# Designing a Minibinder Against a Rap1a/Tai Family Immunity Protein

The target is a Rap1a/Tai family immunity protein from Enterobacterales, possibly one domain of a longer sequence. The binder is a small helical protein of 68 residues.

Target sequence: MNMKRFLFFVGIFAFSFAVNAKSTNGNDLYDWSKSSDRMLNSRSGDDESFKSGLYMGYVTGAVDIMYVSGMICPPENATSGQMLDVVKLYLENHPERRADGASLIMNAALRSAFPCKK

Starting binder sequence: MKFEELIEQLPPYIREIAKEAYERFPEYVKDSENPEKKVEKMLLGYLFYAAESNPELKRLLEKFLEEL

The predicted pose of the binder on its target:
């Protein structure tokens, strides 16, 4: 029995069903870091609190994980607010890097500010 | 997917690290208008960083965000 029955291509509607699954980058971090400033100028909305929370969490995660991995050595009395400011200042001073992945931004900013002794 | 479902699907060692961090977050935001919501967003941001080296966790977080 010779079935040359051809597989038919279901007309694949090849539109990407993937929503724009955003990789976090420096533009995202910068927007999140600025949301607290906007909260001062307008009624605190869920959107601004959401972005501010994302920023604080992301930086805290980077500090925690990089510290336990031995990648950064902040002083004993460094504060979480200081870490947030270090990263925000880096993003402000380096607009050309904002398209980079957010973890690259964390590495650059935090390792420069808190290098470990050799 | 709900936020509680996300937490239960975390890999065990990530779940433990995230729980320790989550215990610290309320103090950071105690003066916020809606501190409980902000703590949840801090945990989400924390996990975005942790996912940089964990493709399973990254896919899980992307799925969670698409359903919000």
């Amino acid at each position: 029995m010779n079935m040359k029955r051809f597989l038919f291509f279901v007309g694949i509607f090849a539109f990407s069903f993937a929503v724009n699954a955003k990789s976090t980058n420096g533009n995202d971090l910068y927007d999140w870091s600025k949301s607290s400033d906007r909260m001062l100028n307008s009624r605190s909305g869920d959107d601004e609190s959401f972005k501010s929370g994302l920023y604080m969490g992301y930086v805290t995660g980077a500090v925690d994980i990089m510290y336990v991995s031995g990648m950064i050595c902040p002083p004993e009395n460094a504060t979480s607010g200081q870490m947030l400011d270090v990263v925000k200042l880096y993003l402000e001073n380096h607009p050309e890097r904002r398209a980079d992945g957010a973890s690259l931004i964390m590495n650059a900013a935090l390792r420069s500010a808190f290098p470990c002794k050799k | 997917m709900k936020f509680e479902e996300l937490i239960e699907q975390l890999p065990p060692y990530i779940r433990e690290i995230a729980k320790e961090a989550y215990e610290r977050f309320p103090e950071y935001v105690k003066d916020s208008e809606n501190p409980e919501k902000k703590v949840e967003k801090m945990l989400l941001g924390y996990l975005f960083y942790a996912a940089e080296s964990n493709p399973e966790l990254k896919r899980l977080l992307e799925k969670f965000l698409e359903e919000l």

The structures and the binding outcomes in these notes are all computed; nothing here has been measured in a laboratory.

The site on the target is mostly helical. Its centre, from target S49 to M66, mixes small residues (G53, G57, G61, A62) with larger nonpolar or aromatic ones (F50, L54, M56, Y58, I65). Target D46 and D64 add negative charge, S80, S103 and M106 lie along the border, and a loop from A21 to T24 forms one edge.

The binder meets this surface mainly with its helix 3. There, binder Y49 reaches Y58, G61, A62, I65, S103 and M106 of the target, while binder Y46 hydrogen-bonds to target D64 and, through its backbone, to the backbone of G57. Binder K38 and E52 hydrogen-bond to target S52 and Y58. On helix 2, binder R24 forms a salt bridge with target D64.

Each round mutates the parent sequence, meaning the best design so far. A mutation is carried forward only if predicted binding improves. Before reading each result, try to guess it from the chemistry.

## 1. Y49→W

This round makes one mutation, Y49→W, in the middle of binder helix 3. Predicted binding is much weaker, and the parent sequence stays as it was. Y49 sits against target Y58, G61, A62, I65, S103 and M106. With tryptophan, the model finds no dependable placement for the binder, so no new contacts can be read. A plausible reason is size: the larger side chain may not fit a surface already filled by tyrosine.

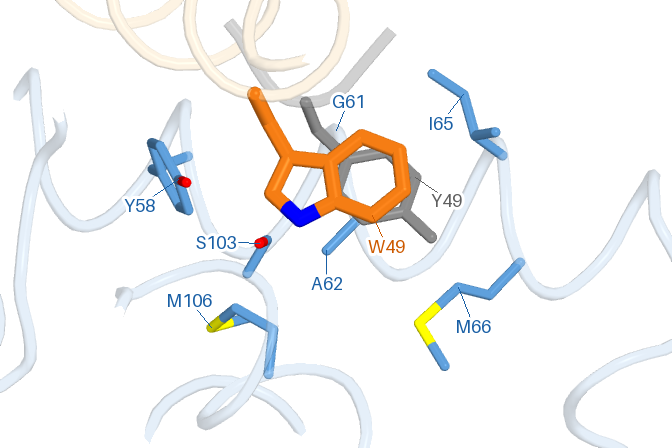
Close-up of Y49→W, with the old side chain in gray, the new one in orange and target residues in blue, including Y58, G61, A62, I65 and S103. Here and below, any dashes link polar atoms that lie close in one sampled model; the text follows the consensus of the predictions, so the two can differ.

## 2. Y49→E + A50→L

Two neighbouring mutations on helix 3 are made together: Y49→E and A50→L. The result is much weaker predicted binding, and neither is kept. In the parent sequence, Y49 covers a largely nonpolar patch, while A50 only grazes target I65. The variant has no reliable predicted pose. Glutamate probably suits position 49 poorly because it brings a negative charge to that patch, but the pair does not show what A50→L does by itself.

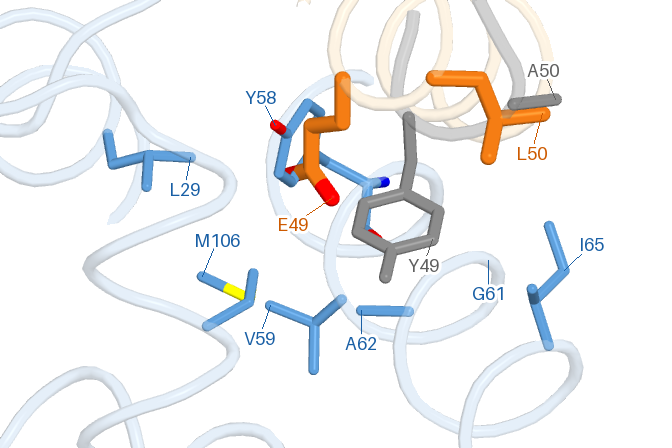
Close-up of Y49→E and A50→L, laid onto the earlier design's pose, with target residues including Y58, G61, A62, I65 and M106.

## 3. E52→I

The mutation is E52→I, farther along helix 3. Predicted binding becomes much weaker, so E52 remains. Its side chain hydrogen-bonds to target Y58 in the parent sequence. Isoleucine's side chain cannot form hydrogen bonds, and losing that link is a likely cause. The modelled complex is too uncertain to show what isoleucine would touch instead.

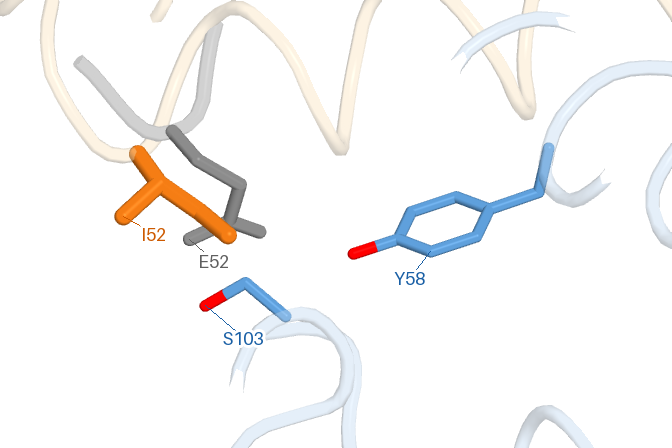
Close-up of E52→I, laid onto the earlier design's pose, with target residues Y58 and S103.

## 4. R24→Q + E62→R

This round joins R24→Q on helix 2 with E62→R on helix 4. Predicted binding is much weaker; both mutations are dropped. R24 carries the salt bridge to target D64, whereas E62 has no lasting contact with the target. Glutamine is uncharged and cannot replace the salt bridge, which may explain much of the loss. Still, the mutations came together and the variant's pose is unreliable, so the blame cannot be assigned.

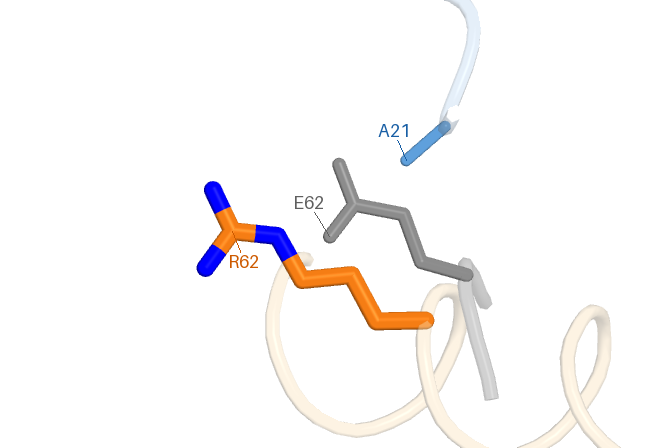
Close-up of E62→R, laid onto the earlier design's pose, with target residue A21.

## 5. F48→E + E66→V

Here F48→E on helix 3 is paired with E66→V on helix 4. Once more the prediction is much weaker binding, and the parent sequence is unchanged. F48 lies against target L54 and Y58; E66 does not touch the target steadily. A negative charge is probably a poor match for the surface F48 covers, although E66→V could also contribute. No trustworthy pose is available to separate the two.

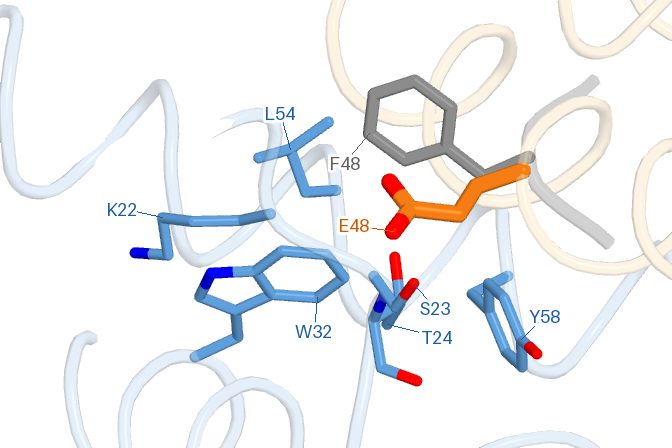
Close-up of F48→E, laid onto the earlier design's pose, with target residues including S23, W32, L54 and Y58.

## 6. K41→Y

A single mutation, K41→Y, changes the first half of helix 3. Predicted binding is stronger, and Y41 joins the parent sequence. The lysine touches target F50 and G53; the tyrosine keeps both and adds S49. The gain plausibly comes from the aromatic ring, which suits a neighbour like F50. Because this mutation is tested alone, the improvement belongs to it.

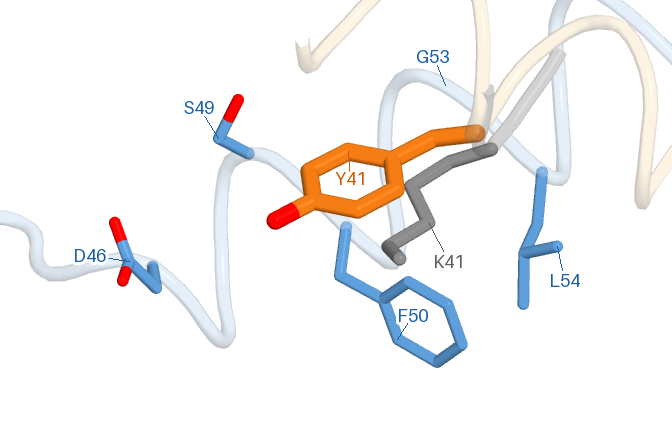
Close-up of K41→Y, with target residues D46, S49, F50, G53 and L54.

## 7. A50→L + F64→Y

The mutations are A50→L on helix 3 and F64→Y on helix 4. Together they give stronger predicted binding, and both are carried forward. L50 now rests firmly against target I65, where alanine made only slight contact. This larger nonpolar side chain probably helps, but Y64 has no steady target contact, and its share of the gain is unknown. Elsewhere, binder K58 gains a hydrogen bond to target S23, while Y49 loses its contact with M106.

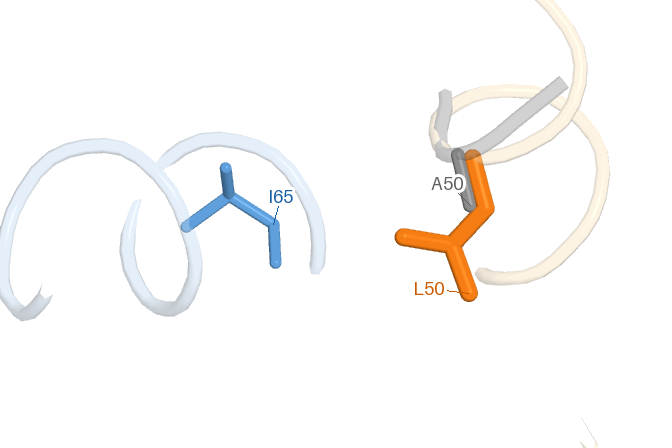
Close-up of A50→L, with target residue I65.

## 8. M42→L + Y49→F

Two helix 3 mutations are tested: M42→L and Y49→F. Predicted binding is about the same, so neither is adopted. L42 keeps the contacts of M42 with target G53, M56 and G57. F49 likewise keeps Y58, G61, A62 and I65, which suggests that an aromatic ring of this size matters more here than the tyrosine's hydroxyl. Binder K38 loses its hydrogen bond to target S52, without a visible net cost.

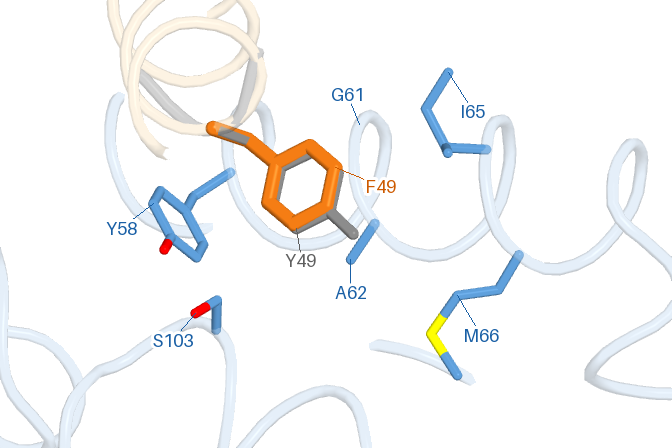
Close-up of Y49→F, with target residues including Y58, G61, A62, I65 and S103.

## 9. E33→D

The mutation is E33→D, in a loop of the binder. It leaves predicted binding essentially unchanged, and E33 stays. Neither side chain has a steady contact with the target. Both also carry a negative charge, so a flat result is unsurprising.

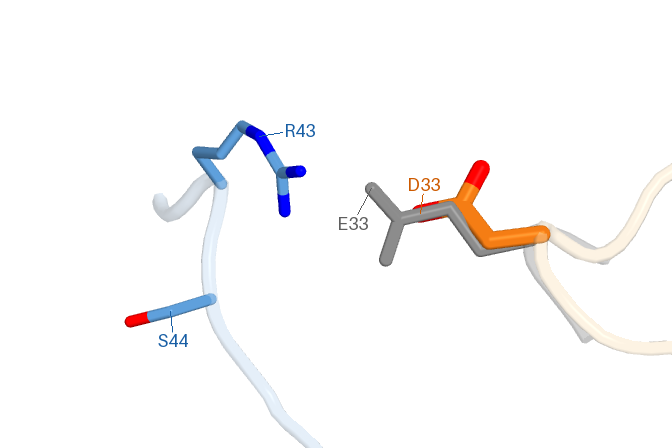
Close-up of E33→D, with target residues R43 and S44.

## 10. E33→G + E52→D

E33→G in the loop is combined with E52→D on helix 3. The prediction barely moves, and the parent sequence is retained. Position 33 remains without steady target contact. D52 preserves the hydrogen bond to target Y58 and the contact with S103. Aspartate is shorter than glutamate but has the same acidic group, which probably lets it do a similar job.

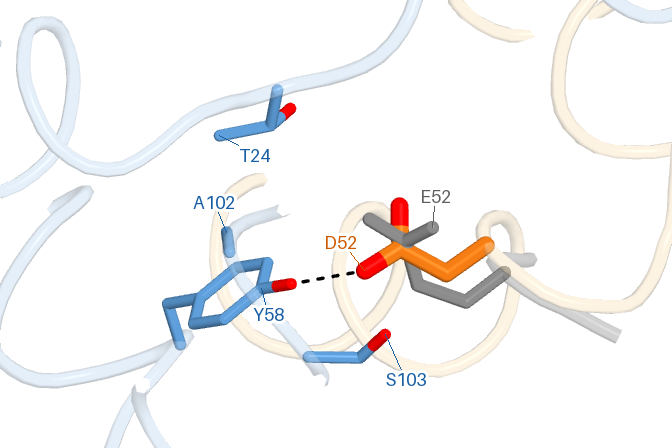
Close-up of E52→D, with target residues T24, Y58, A102 and S103.

## 11. F48→K + L68→M

This round changes F48→K on helix 3 and L68→M at the binder's C-terminal end. Predicted binding is stronger, and both mutations enter the parent sequence. K48 still touches target Y58 and now reaches W32 as well. M68 meets target F50, where L68 had no steady contact. Lysine's long, flexible chain may allow it to lie along aromatic residues, but the gain belongs to the pair.

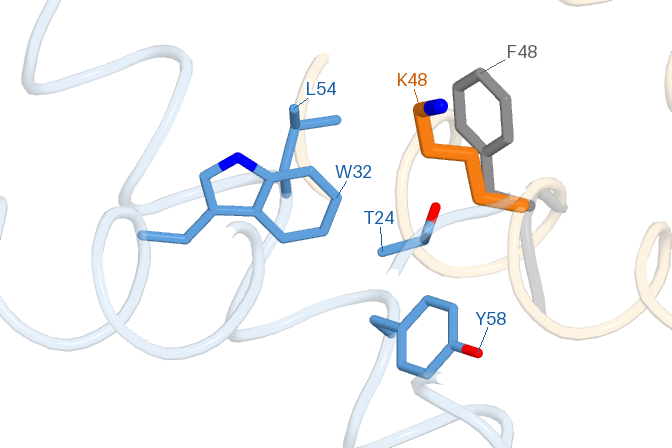
Close-up of F48→K, with target residues T24, W32, L54 and Y58.

## 12. Y28→Q + E62→W

The mutations are Y28→Q on helix 2 and E62→W on helix 4. Predicted binding is about the same, and neither is kept. Y28 contacts target S80; Q28 makes only faint contact with M56, T60 and S80. W62 loses the contact that E62 makes with target A21. Binder K38 gains S49, while M42 loses G57. These small exchanges may cancel out, and they suggest that neither original side chain is essential.

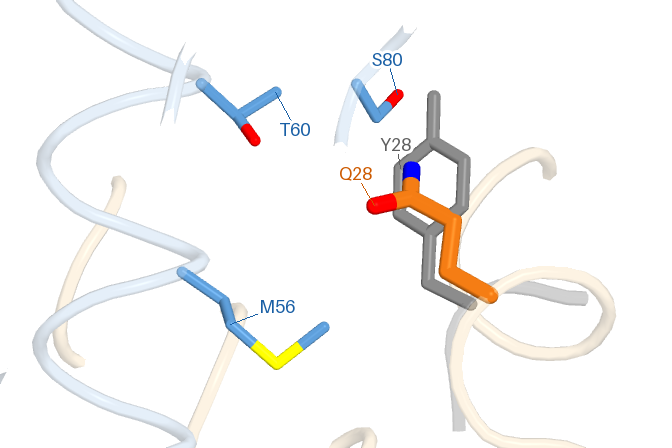
Close-up of Y28→Q, with target residues M56, T60 and S80.

## 13. K48→E + L50→M

Both mutations lie on helix 3: K48→E and L50→M. Predicted binding is much weaker, so K48 and L50 remain. In the parent sequence, K48 touches target W32 and Y58, and L50 touches I65. The variant's placement cannot be trusted. The swap from positive to negative charge at position 48 is a likely problem, yet L50→M is not tested separately and may matter too.

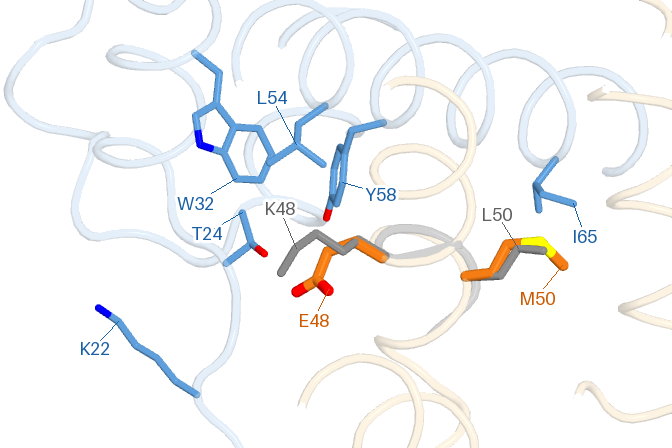
Close-up of K48→E and L50→M, laid onto the earlier design's pose, with target residues including W32, L54, Y58 and I65.

## 14. E52→D + K58→R

E52→D on helix 3 is joined by K58→R on helix 4. Predicted binding holds level, and the parent sequence does not change. D52 again keeps the hydrogen bond to target Y58. K58 touches A21 and hydrogen-bonds to S23, but R58 gives up both and meets K22 instead. Binder K48 also picks up L54. The contacts at this loop edge seem exchangeable, at least within this pair.

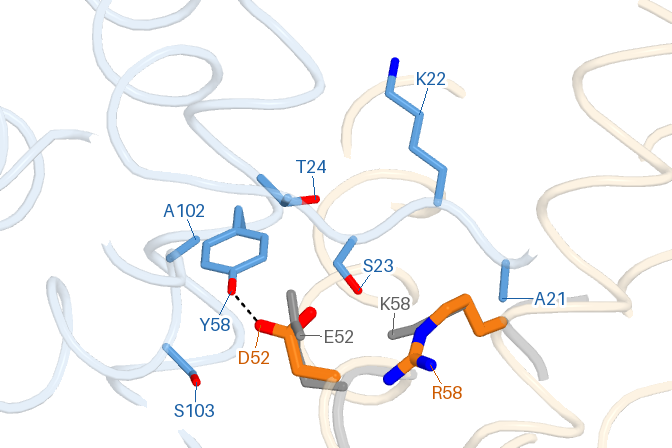
Close-up of E52→D and K58→R, with target residues including A21, K22, S23, Y58 and S103.

## 15. Y46→G + L65→Y

This round makes Y46→G on helix 3 and L65→Y on helix 4. Predicted binding is much weaker, and both are rejected. G46 keeps the backbone hydrogen bond with target G57 but loses the side chain's hydrogen bond to D64 and its contacts with G57, T60 and G61. Y65 still touches F50, as L65 does. Losing the large side chain at position 46 is therefore the likelier cause, though not an isolated one. Binder K38 also loses its hydrogen bond to target S52.

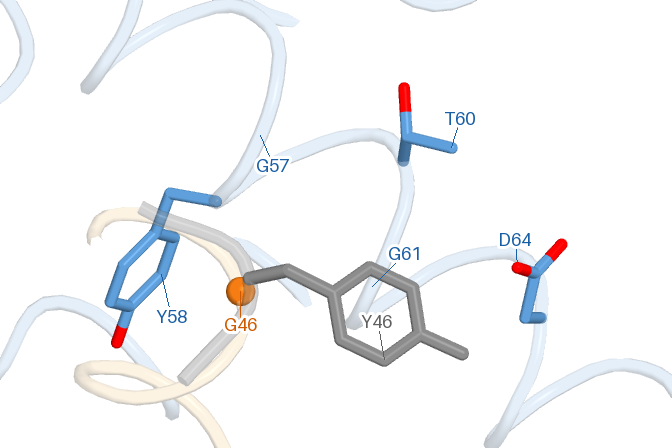
Close-up of Y46→G, with target residues G57, Y58, T60, G61 and D64.

## 16. L44→M + E62→L

The pair is L44→M on helix 3 and E62→L on helix 4. Predicted binding is much weaker, and the parent sequence stands. The contacts do not explain a drop this large. M44 actually touches target F50 more firmly than L44 does, while L62 loses A21, a contact that was also lost in round 12 with little effect.

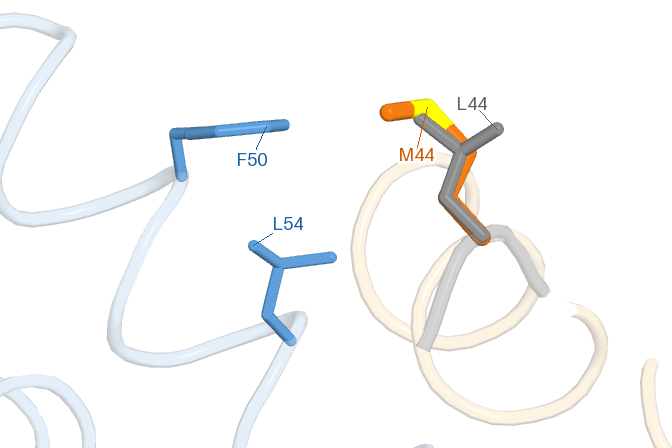
Close-up of L44→M, with target residues F50 and L54.

## 17. R24→N + K38→Y

R24→N on helix 2 is tested with K38→Y on helix 3. Predicted binding is weaker, and neither mutation is retained. N24 has no steady target contact, so the salt bridge to D64 is gone. Y38 keeps the hydrogen bond to S52 and touches more of the target, including M39, S49 and M56. The lost salt bridge may outweigh these additions, but the pairing leaves that open.

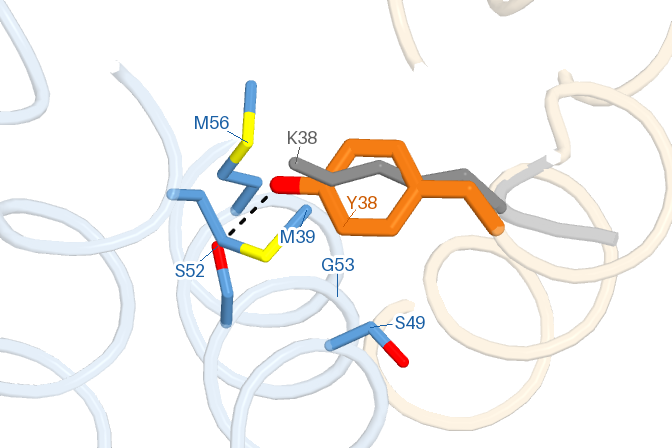
Close-up of K38→Y, with target residues M39, S49, S52, G53 and M56.

## The Final Design

The best design is the parent sequence left by round 11. It carries K41→Y, F48→K, A50→L, F64→Y and L68→M, and its predicted binding is much stronger than that of the starting design.

Final binder sequence: MKFEELIEQLPPYIREIAKEAYERFPEYVKDSENPEKKVEYMLLGYLKYLAESNPELKRLLEKYLEEM

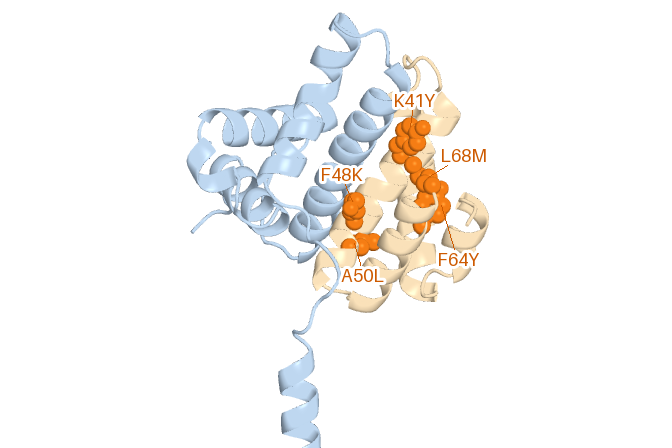
The whole final complex, with the target in pale blue, the binder in pale orange and the side chains that differ from the start shown as orange spheres.

## What This Target Wants From a Binder

The predictions favor a binder whose helix 3 carries most of the interface. Position 49 calls for a mid-sized aromatic: tyrosine works and phenylalanine holds level in a pair, whereas tryptophan alone, and glutamate in a pair, do badly. Position 46 appears to need tyrosine, which serves both the glycine-rich surface and target D64, though its replacement by glycine was tested only alongside another mutation.

At position 41, tyrosine against target F50 is the clearest single gain. Leucine at position 50 is favored beside target I65, with its exact contribution unresolved. Position 48 accepts lysine near target W32 and Y58, but glutamate fails there in two different pairs, so negative charge is best avoided. Position 52 needs an acidic side chain that can hydrogen-bond to target Y58: aspartate substitutes for glutamate without clear loss, and isoleucine does not.

On helix 2, a positive charge at position 24 is worth keeping opposite target D64. Both uncharged replacements accompany weaker predictions, though each came with a second mutation. Positions 28, 33 and 58 look more tolerant of the changes tried. Position 62 is harder to judge, because its mutations always came in pairs with mixed results. Finally, added contact is no guarantee of improvement: rounds 16 and 17 both gain some, yet predicted binding falls.